The target is a response regulator receiver protein from Geobacteraceae. Its binding site takes in a loop running from Gly84 to Glu87, the helix from Pro88 to Gln96, a strand and adjoining loops from Phe101 to Gln109, and a further helix bearing Asp112 and Leu116.

Target sequence: MPDTLRLLCVDDEEHILKTLARFCHNEGITLLTAGSAAEALSILEREPVMIVISDYQMPEKNGLDFLSEVRSKWPQIVRIMLSGFIEPSAVSQALQQGEIFGFLPKPWQRNDLKNLIQTAAAQYRAGTTTERTAR

The starting binder is a helical minibinder of 87 residues: SYSVEDLEELLKSMSSRELAKEFGKFIVYASKKPDFKSLSKEDESEIFRVFMSGGDIREFLKFLKERYGIEPEIFVELFFEFKRSQQ

Predicted structure:
């Protein structure tokens, strides 16, 4: 496993992607970006990803539906939602059911995002260790 | 009765994941109570965003009072009532 975190951010707003790219650069994190769920799924087929950060409100496919598909196909990828609008009960249910690992609102505070990513990375490593010994 | 300090201590023991999970359940519970019954889905989203932004719980309580007219002592008592209802 590389020491460098590999994140995929899925958001149709370019300024969000640019802001995250800046954060990731400063933190030494490799960031992949997608403007749509379809582009994100294509990237996941070709690239190793540890953490997916997705917006809730996206054209054609909302972020919970997208993250449910990610869970089905790549269950060890840690799923985070980053959104400006969401119903609190939907977030609570997604967390309770394991569809998402964490949630942060837009706009976010830098330290809150950093801490959540660090916790998500720890979750990923614990999960991949378990899978490696599952033979 | 419960204090702001009691609420602060409880919330400090919870991760951001647990806070989001519990507050989402709390909003459903609270939506049936007089002080919260008139809130729109947009209001609930705003309140959730401010709660999840972190920082001092006293700043959140001040926001609730100034924006929605919800007194801090009402929120505190209702949150602990909610927590007891889950046992």
């Amino acid at each position: 496993m590389p020491d460098t975190l590999r994140l995929l951010c899925v958001d149709d707003e370019e300024h969000i992607l640019k802001t995250l790219a800046r954060f990731c650069h400063n933190e030494g994190i490799t960031l992949l970006t997608a403007g749509s769920a379809a582009e994100a799924l294509s990237i996941l087929e070709r690239e190793p990803v540890m953490i997916v950060i997705s917006d809730y409100q996206m054209p054609e496919k909302n972020g919970l539906d997208f993250l449910s598909e990610v869970r089905s196909k790549w269950p060890q990828i840690v799923r985070i939602m980053l959104s400006g609008f969401i119903e609190p009960s939907a977030v609570s249910q997604a967390l309770q059911q394991g569809e998402i690992f964490g949630f942060l609102p837009k706009p976010w505070q830098r330290n809150d995002l950093k801490n959540l990513i660090q916790t998500a990375a720890a979750q990923y490593r614990a999960g991949t260790t378990t899978e490696r010994t599952a033979r | 009765s419960y204090s702001v300090e009691d609420l602060e201590e409880l919330l400090k023991s919870m991760s951001s994941r647990e806070l989001a999970k519990e507050f989402g359940k709390f909003i459903v519970y609270a939506s049936k109570k007089p002080d919260f019954k008139s809130l729109s889905k947009e209001d609930e989203s705003e309140i959730f965003r401010v709660f999840m932004s972190g920082g001092d719980i006293r700043e959140f309580l001040k926001f609730l009072k100034e924006r929605y007219g919800i007194e801090p002592e009402i929120f505190v008592e209702l949150f602990f009532e909610f927590k007891r209802s889950q046992q």

All structures and binding outcomes here are computed predictions, not measurements. Each variant is built on the reference, the best design so far, and compared with it.

## Variant 1: E44R

The thing to know about E44R is that it is predicted to strengthen the interaction. The binder's Glu44, in helix 3, rests against target Pro88. Arginine keeps that contact and adds a salt bridge to target Glu87, so the gain plausibly comes from turning like charges into a complementary pair. This becomes the reference.

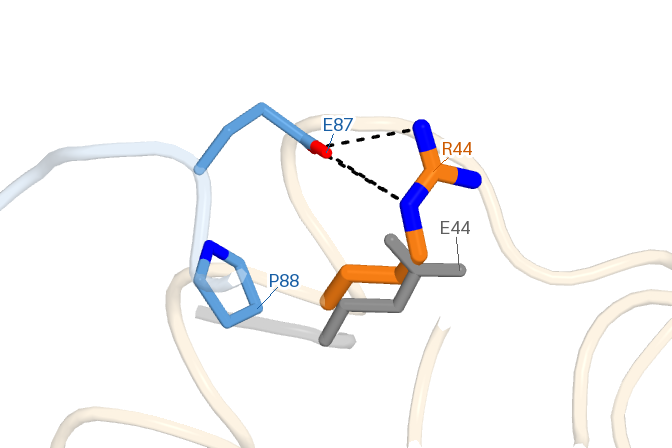
E44R beside target Glu87 and Pro88, with the old side chain gray, the new one orange and target residues blue. Here and below, any dashes link polar atoms that lie close in one sampled model; the description keeps to bonds found in a majority of the models.

## Variant 2: R17L, K21A, R44I

If we introduce R17L, K21A and R44I, we see much looser predicted binding, with no reliable placement of the binder. Leucine cannot reproduce Arg17's hydrogen bond to the backbone of target Phe101, alanine has little reach toward target Leu95 and Gln96, and isoleucine cannot pair with Glu87. Any of these could matter. The reference stands.

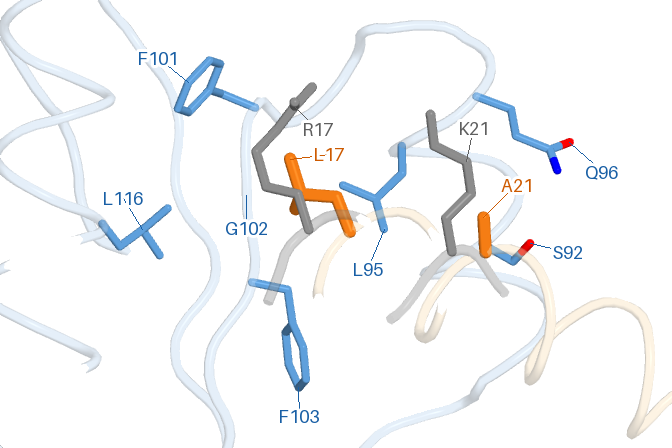
K21A and R17L near target Ser92, Leu95, Gln96 and Phe101.

## Variant 3: S16I, S45F, S53N

With S16I, S45F and S53N, the modelled grip is tighter than before. In helix 2, Ile16 meets target Leu104 and Asp112, where serine only grazed Leu116. Phe45 gives up serine's hydrogen bond to the target's Ile86 backbone but lies along Gly84, Phe85 and Ile86. Asn53 adds a hydrogen bond to the target's Pro107 backbone. Greater nonpolar burial may help, though the credit cannot be divided. All three changes carry forward.

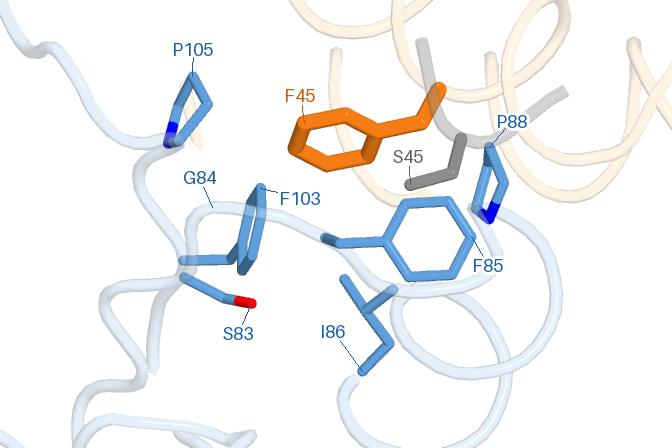
S45F against target Gly84, Phe85 and Ile86.

## Variant 4: R17L, E42P, F48L

Consider R17L, E42P and F48L. Together they badly hurt predicted binding, leaving no trustworthy bound arrangement. The binder's Phe48 normally sits among target Pro88, Val91 and Phe103, which leucine may cover less fully. Proline could distort helix 3, and Arg17's hydrogen bond is again forfeited. None is kept.

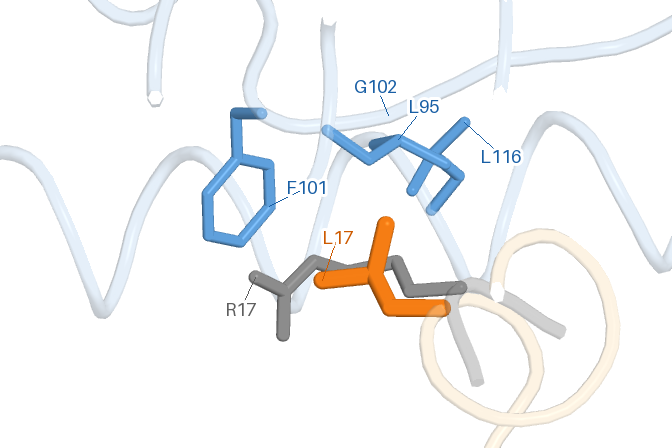
R17L, overlaid on the earlier design's pose, near target Phe101 and Leu116.

## Variant 5: K21E, F48L, R49N

For the K21E, F48L and R49N variant, computed binding deteriorates. Glu21 keeps lysine's contacts, but Leu48 no longer reaches target Val91, and Asn49 exchanges target Pro105 for packing and a backbone hydrogen bond at Gly84. Thinner cover of the nonpolar surface is one possible cause. The reference is unchanged.

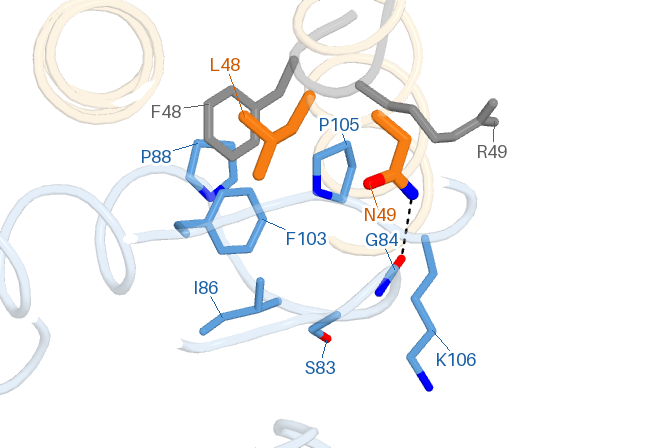
F48L and R49N near target Gly84, Pro88, Phe103 and Pro105.

## Variant 6: K41L, R44K, R49K

The combination of K41L, R44K and R49K is expected to weaken the interaction. Leu41 and Lys49 keep their predecessors' partners, whereas Lys44 loses the salt bridge to target Glu87 and only brushes Pro88. This suggests that positive charge alone cannot replace arginine's reach and geometry, although Leu41 also removes a charge near Glu87. The changes are dropped.

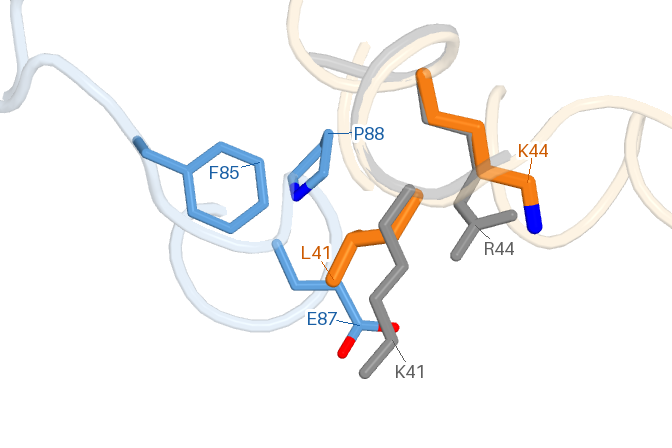
K41L and R44K beside target Phe85, Glu87 and Pro88.

## Variant 7: K25H, F45L

Introducing K25H and F45L gives far looser predicted binding. His25 gains hydrogen bonds to target Ser92 and Gln96, but Leu45 retains only Ile86 of the loop that phenylalanine covered. The binder's Arg44 and Arg49 also lose their packing on Pro88 and Pro105, hinting that the ring helps seat helix 3. The reference stays.

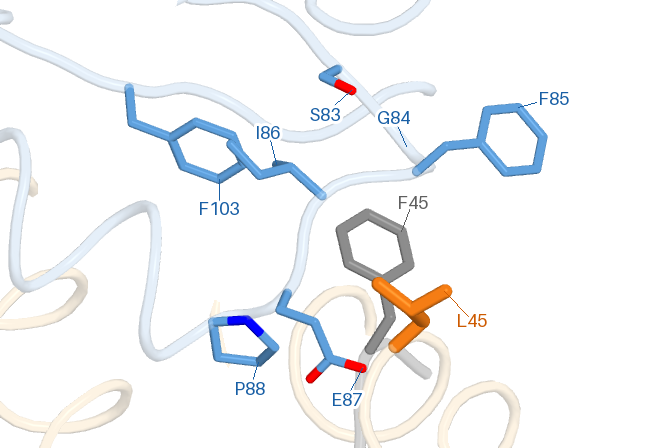
F45L beside target Gly84, Phe85 and Ile86.

## Variant 8: R17I, K25L, R67K

The R17I, K25L and R67K variant has a tighter computed grip. Ile17 lacks arginine's hydrogen bond but still lies against target Phe101 and Leu116, which suit a nonpolar side chain. Leu25, like lysine, only skims target Ser92 and Gln96, and position 67 makes no lasting contact. The contacts do not clearly explain the gain. This is the new reference.

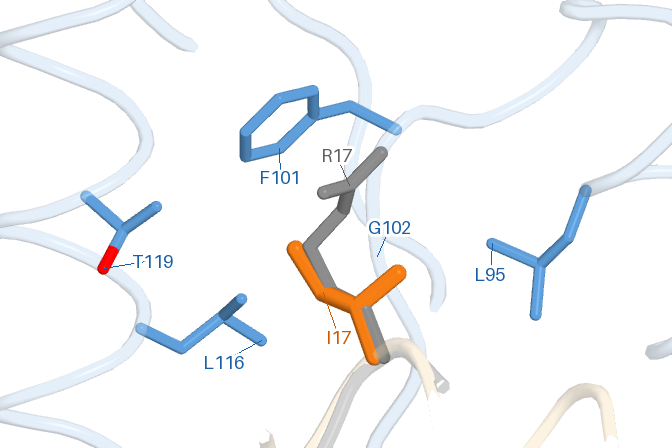
R17I near target Phe101 and Leu116.

## Variant 9: A20Q, E42D, R49Y

Take A20Q, E42D and R49Y. They severely hurt predicted binding, and no dependable complex emerges. The binder's small Ala20 lies against target Phe103, where glutamine may not fit, and a rigid tyrosine could crowd Pro105 where Arg49 can bend. Glu42 has only a glancing contact to lose. All three are discarded.

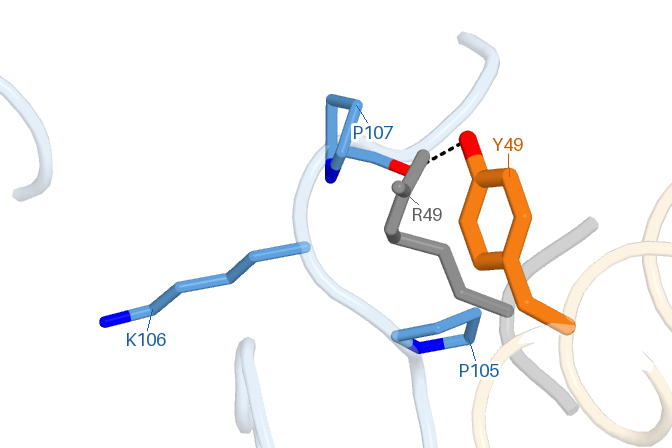
R49Y near target Pro105, Lys106 and Pro107.

## Variant 10: K21L, K33H

With K21L and K33H, predicted binding improves. Lys21 lies against target Leu95 and Gln96, with a hydrogen bond from its backbone to Ser92. Leu21 loses that bond but packs against all three, while binder Phe23 and Leu25 settle onto Pro88 and Ser92. Since loop residue 33 has no steady contact, a better nonpolar fit at 21 is the likelier explanation. Both changes join the reference.

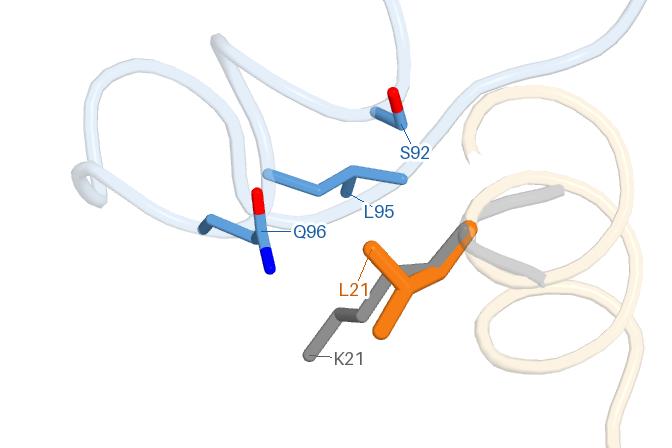
K21L against target Ser92, Leu95 and Gln96.

## Variant 11: I17L, I27Y, F45W

What matters about I17L, I27Y and F45W is that they greatly weaken the modelled interaction. Leu17 and Tyr27 keep the same partners, and Trp45 even extends to target Phe103. Yet binder Phe48 loses Val91, Lys41 loses Glu87 and Phe23 loses Pro88. The extra bulk may shift the binder, which new hydrogen bonds to target Ser92 do not redeem. The reference holds.

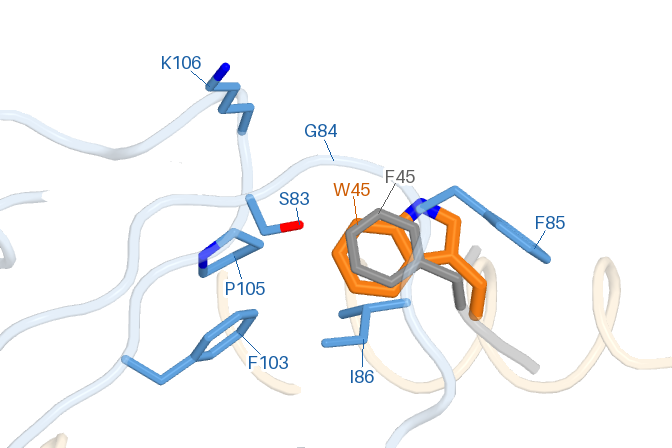
F45W near target Gly84, Phe85, Ile86, Phe103 and Pro105.

## Variant 12: I17A, L21F, N53S

If we make I17A, L21F and N53S, we see much looser computed binding. Ala17 loses target Leu116 and scarcely reaches Phe101, while Ser53 loses the hydrogen bond to the Pro107 backbone. Phe21 keeps leucine's partners, so the two shortened side chains are the more evident suspects. Nothing carries forward.

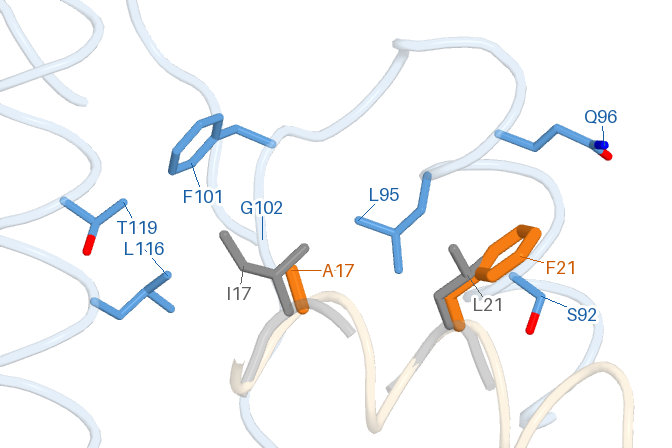
L21F and I17A near target Ser92, Leu95, Gln96, Phe101 and Leu116.

## Variant 13: L19K

The L19K variant's predicted grip is hardly tighter or looser than before. Although in helix 2, neither side chain steadily engages the target, which probably explains the tolerance. Binder Asn53 loses its packing on target Gln109 at no evident cost. Leu19 stays.

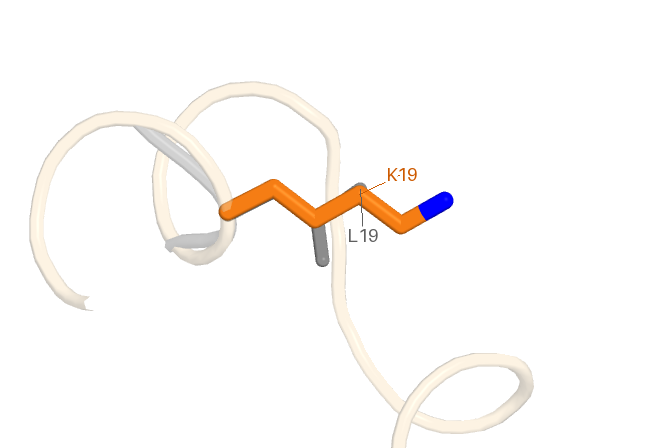
L19K, with no target residue close enough to draw.

## Variant 14: S38G

Now consider S38G. It makes little difference to predicted binding. This binder loop position has no stable target contact with either residue, and glycine's added flexibility appears tolerated. The reference keeps serine.

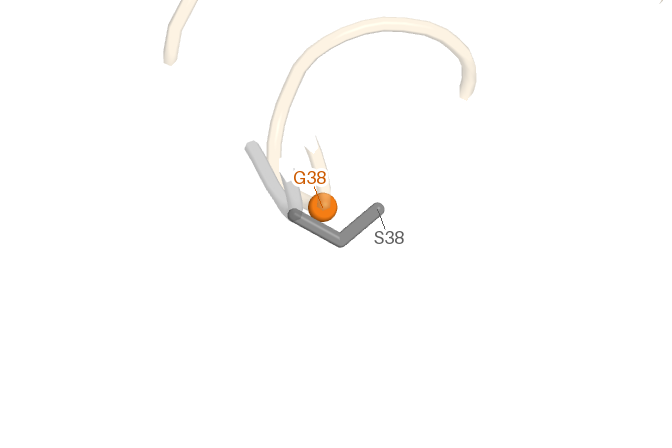
S38G, with no target residue near enough to show.

## Variant 15: R84E

For the R84E variant, modelled binding persists essentially unchanged. The binder's position 84 lies in helix 5, away from the interface, so reversing its charge presumably has no partner to affect. The change is not retained.

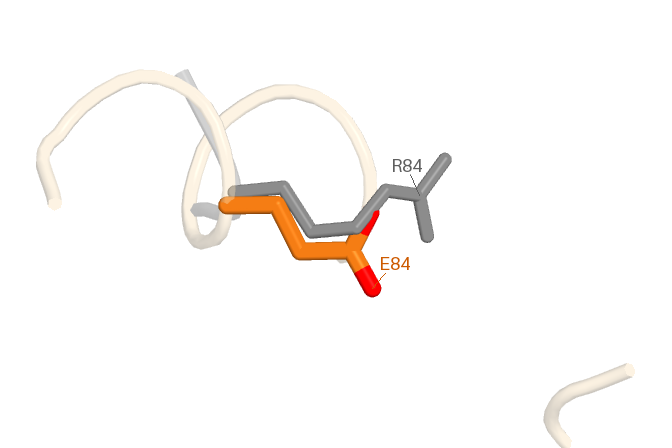
R84E, with no target residue within drawing range.

## Variant 16: L25K, E42Q, F45P

Together, L25K, E42Q and F45P are predicted to weaken the interaction. Lys25 loosens its contact with target Ser92, Gln42 leaves Phe85, and Pro45 loses Gly84 and Pro105. Binder Lys41 also parts from Phe85 and Glu87. Proline may both uncover the target loop and strain helix 3. The reference remains.

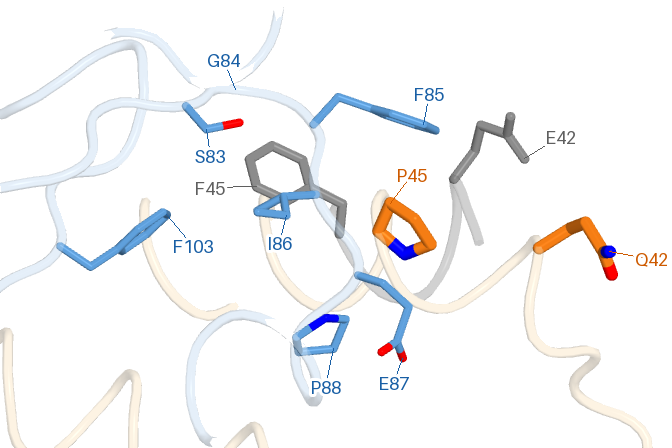
F45P and E42Q near target Gly84, Phe85, Ile86 and Glu87.

## Variant 17: S15D, I17R, G54S

Introducing S15D, I17R and G54S leaves expected binding about steady. Binder loop positions 15 and 54 have no persistent contacts. Arg17 meets target Phe101 and Leu116 just as isoleucine does, probably through its long hydrocarbon stem, which cautions against crediting Ile17 alone for variant 8. The reference is retained.

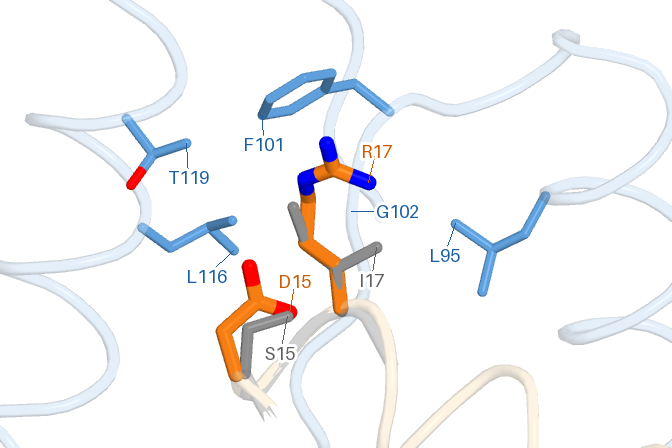
I17R and S15D, with target Phe101 and Leu116 among the residues shown.

## What the target favors

The best design is variant 10, which combines S16I, R17I, K21L, K25L, K33H, E44R, S45F, S53N and R67K. It has a confidently modelled interface and is predicted to bind far better than the start.

Final sequence: SYSVEDLEELLKSMSIIELALEFGLFIVYASKHPDFKSLSKEDRFEIFRVFMNGGDIREFLKFLKEKYGIEPEIFVELFFEFKRSQQ

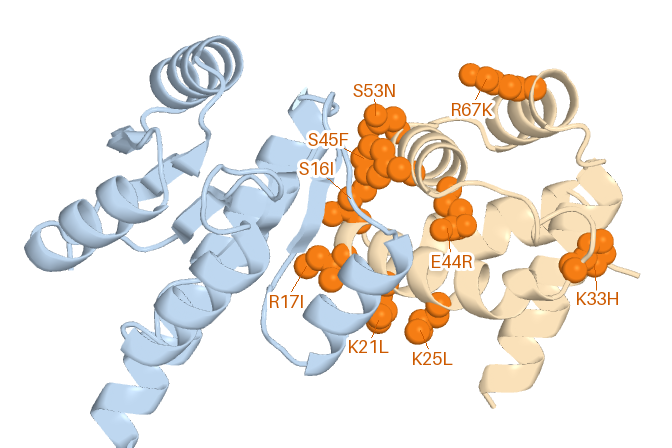
The final complex, with the target pale blue, the binder pale orange and side chains that differ from the start as orange spheres.

The predictions favor a largely nonpolar face spread over two binder helices. In helix 2, Ile16 covers target Leu104 and Leu116, isoleucine or arginine at 17 meets Phe101, a small Ala20 fits against Phe103, and Leu21 lies along Ser92, Leu95 and Gln96. In helix 3, Phe45 covers the Gly84 to Ile86 loop, Phe48 spans Pro88, Val91 and Phe103, and Arg49 rests on Pro105. Polar support comes from Arg44 pairing with target Glu87, the only gain traced to a single change, and from Asn53 bonding to the Pro107 backbone.

The predictions disfavor leucine or alanine at 17, replacing either of those phenylalanines or Arg44 or Arg49, added bulk at 20, and proline in helix 3, though each is tested only alongside other changes. Extra hydrogen bonds do not appear to make up for lost packing, and the isolated changes at 19, 38 and 84 offer no predicted benefit.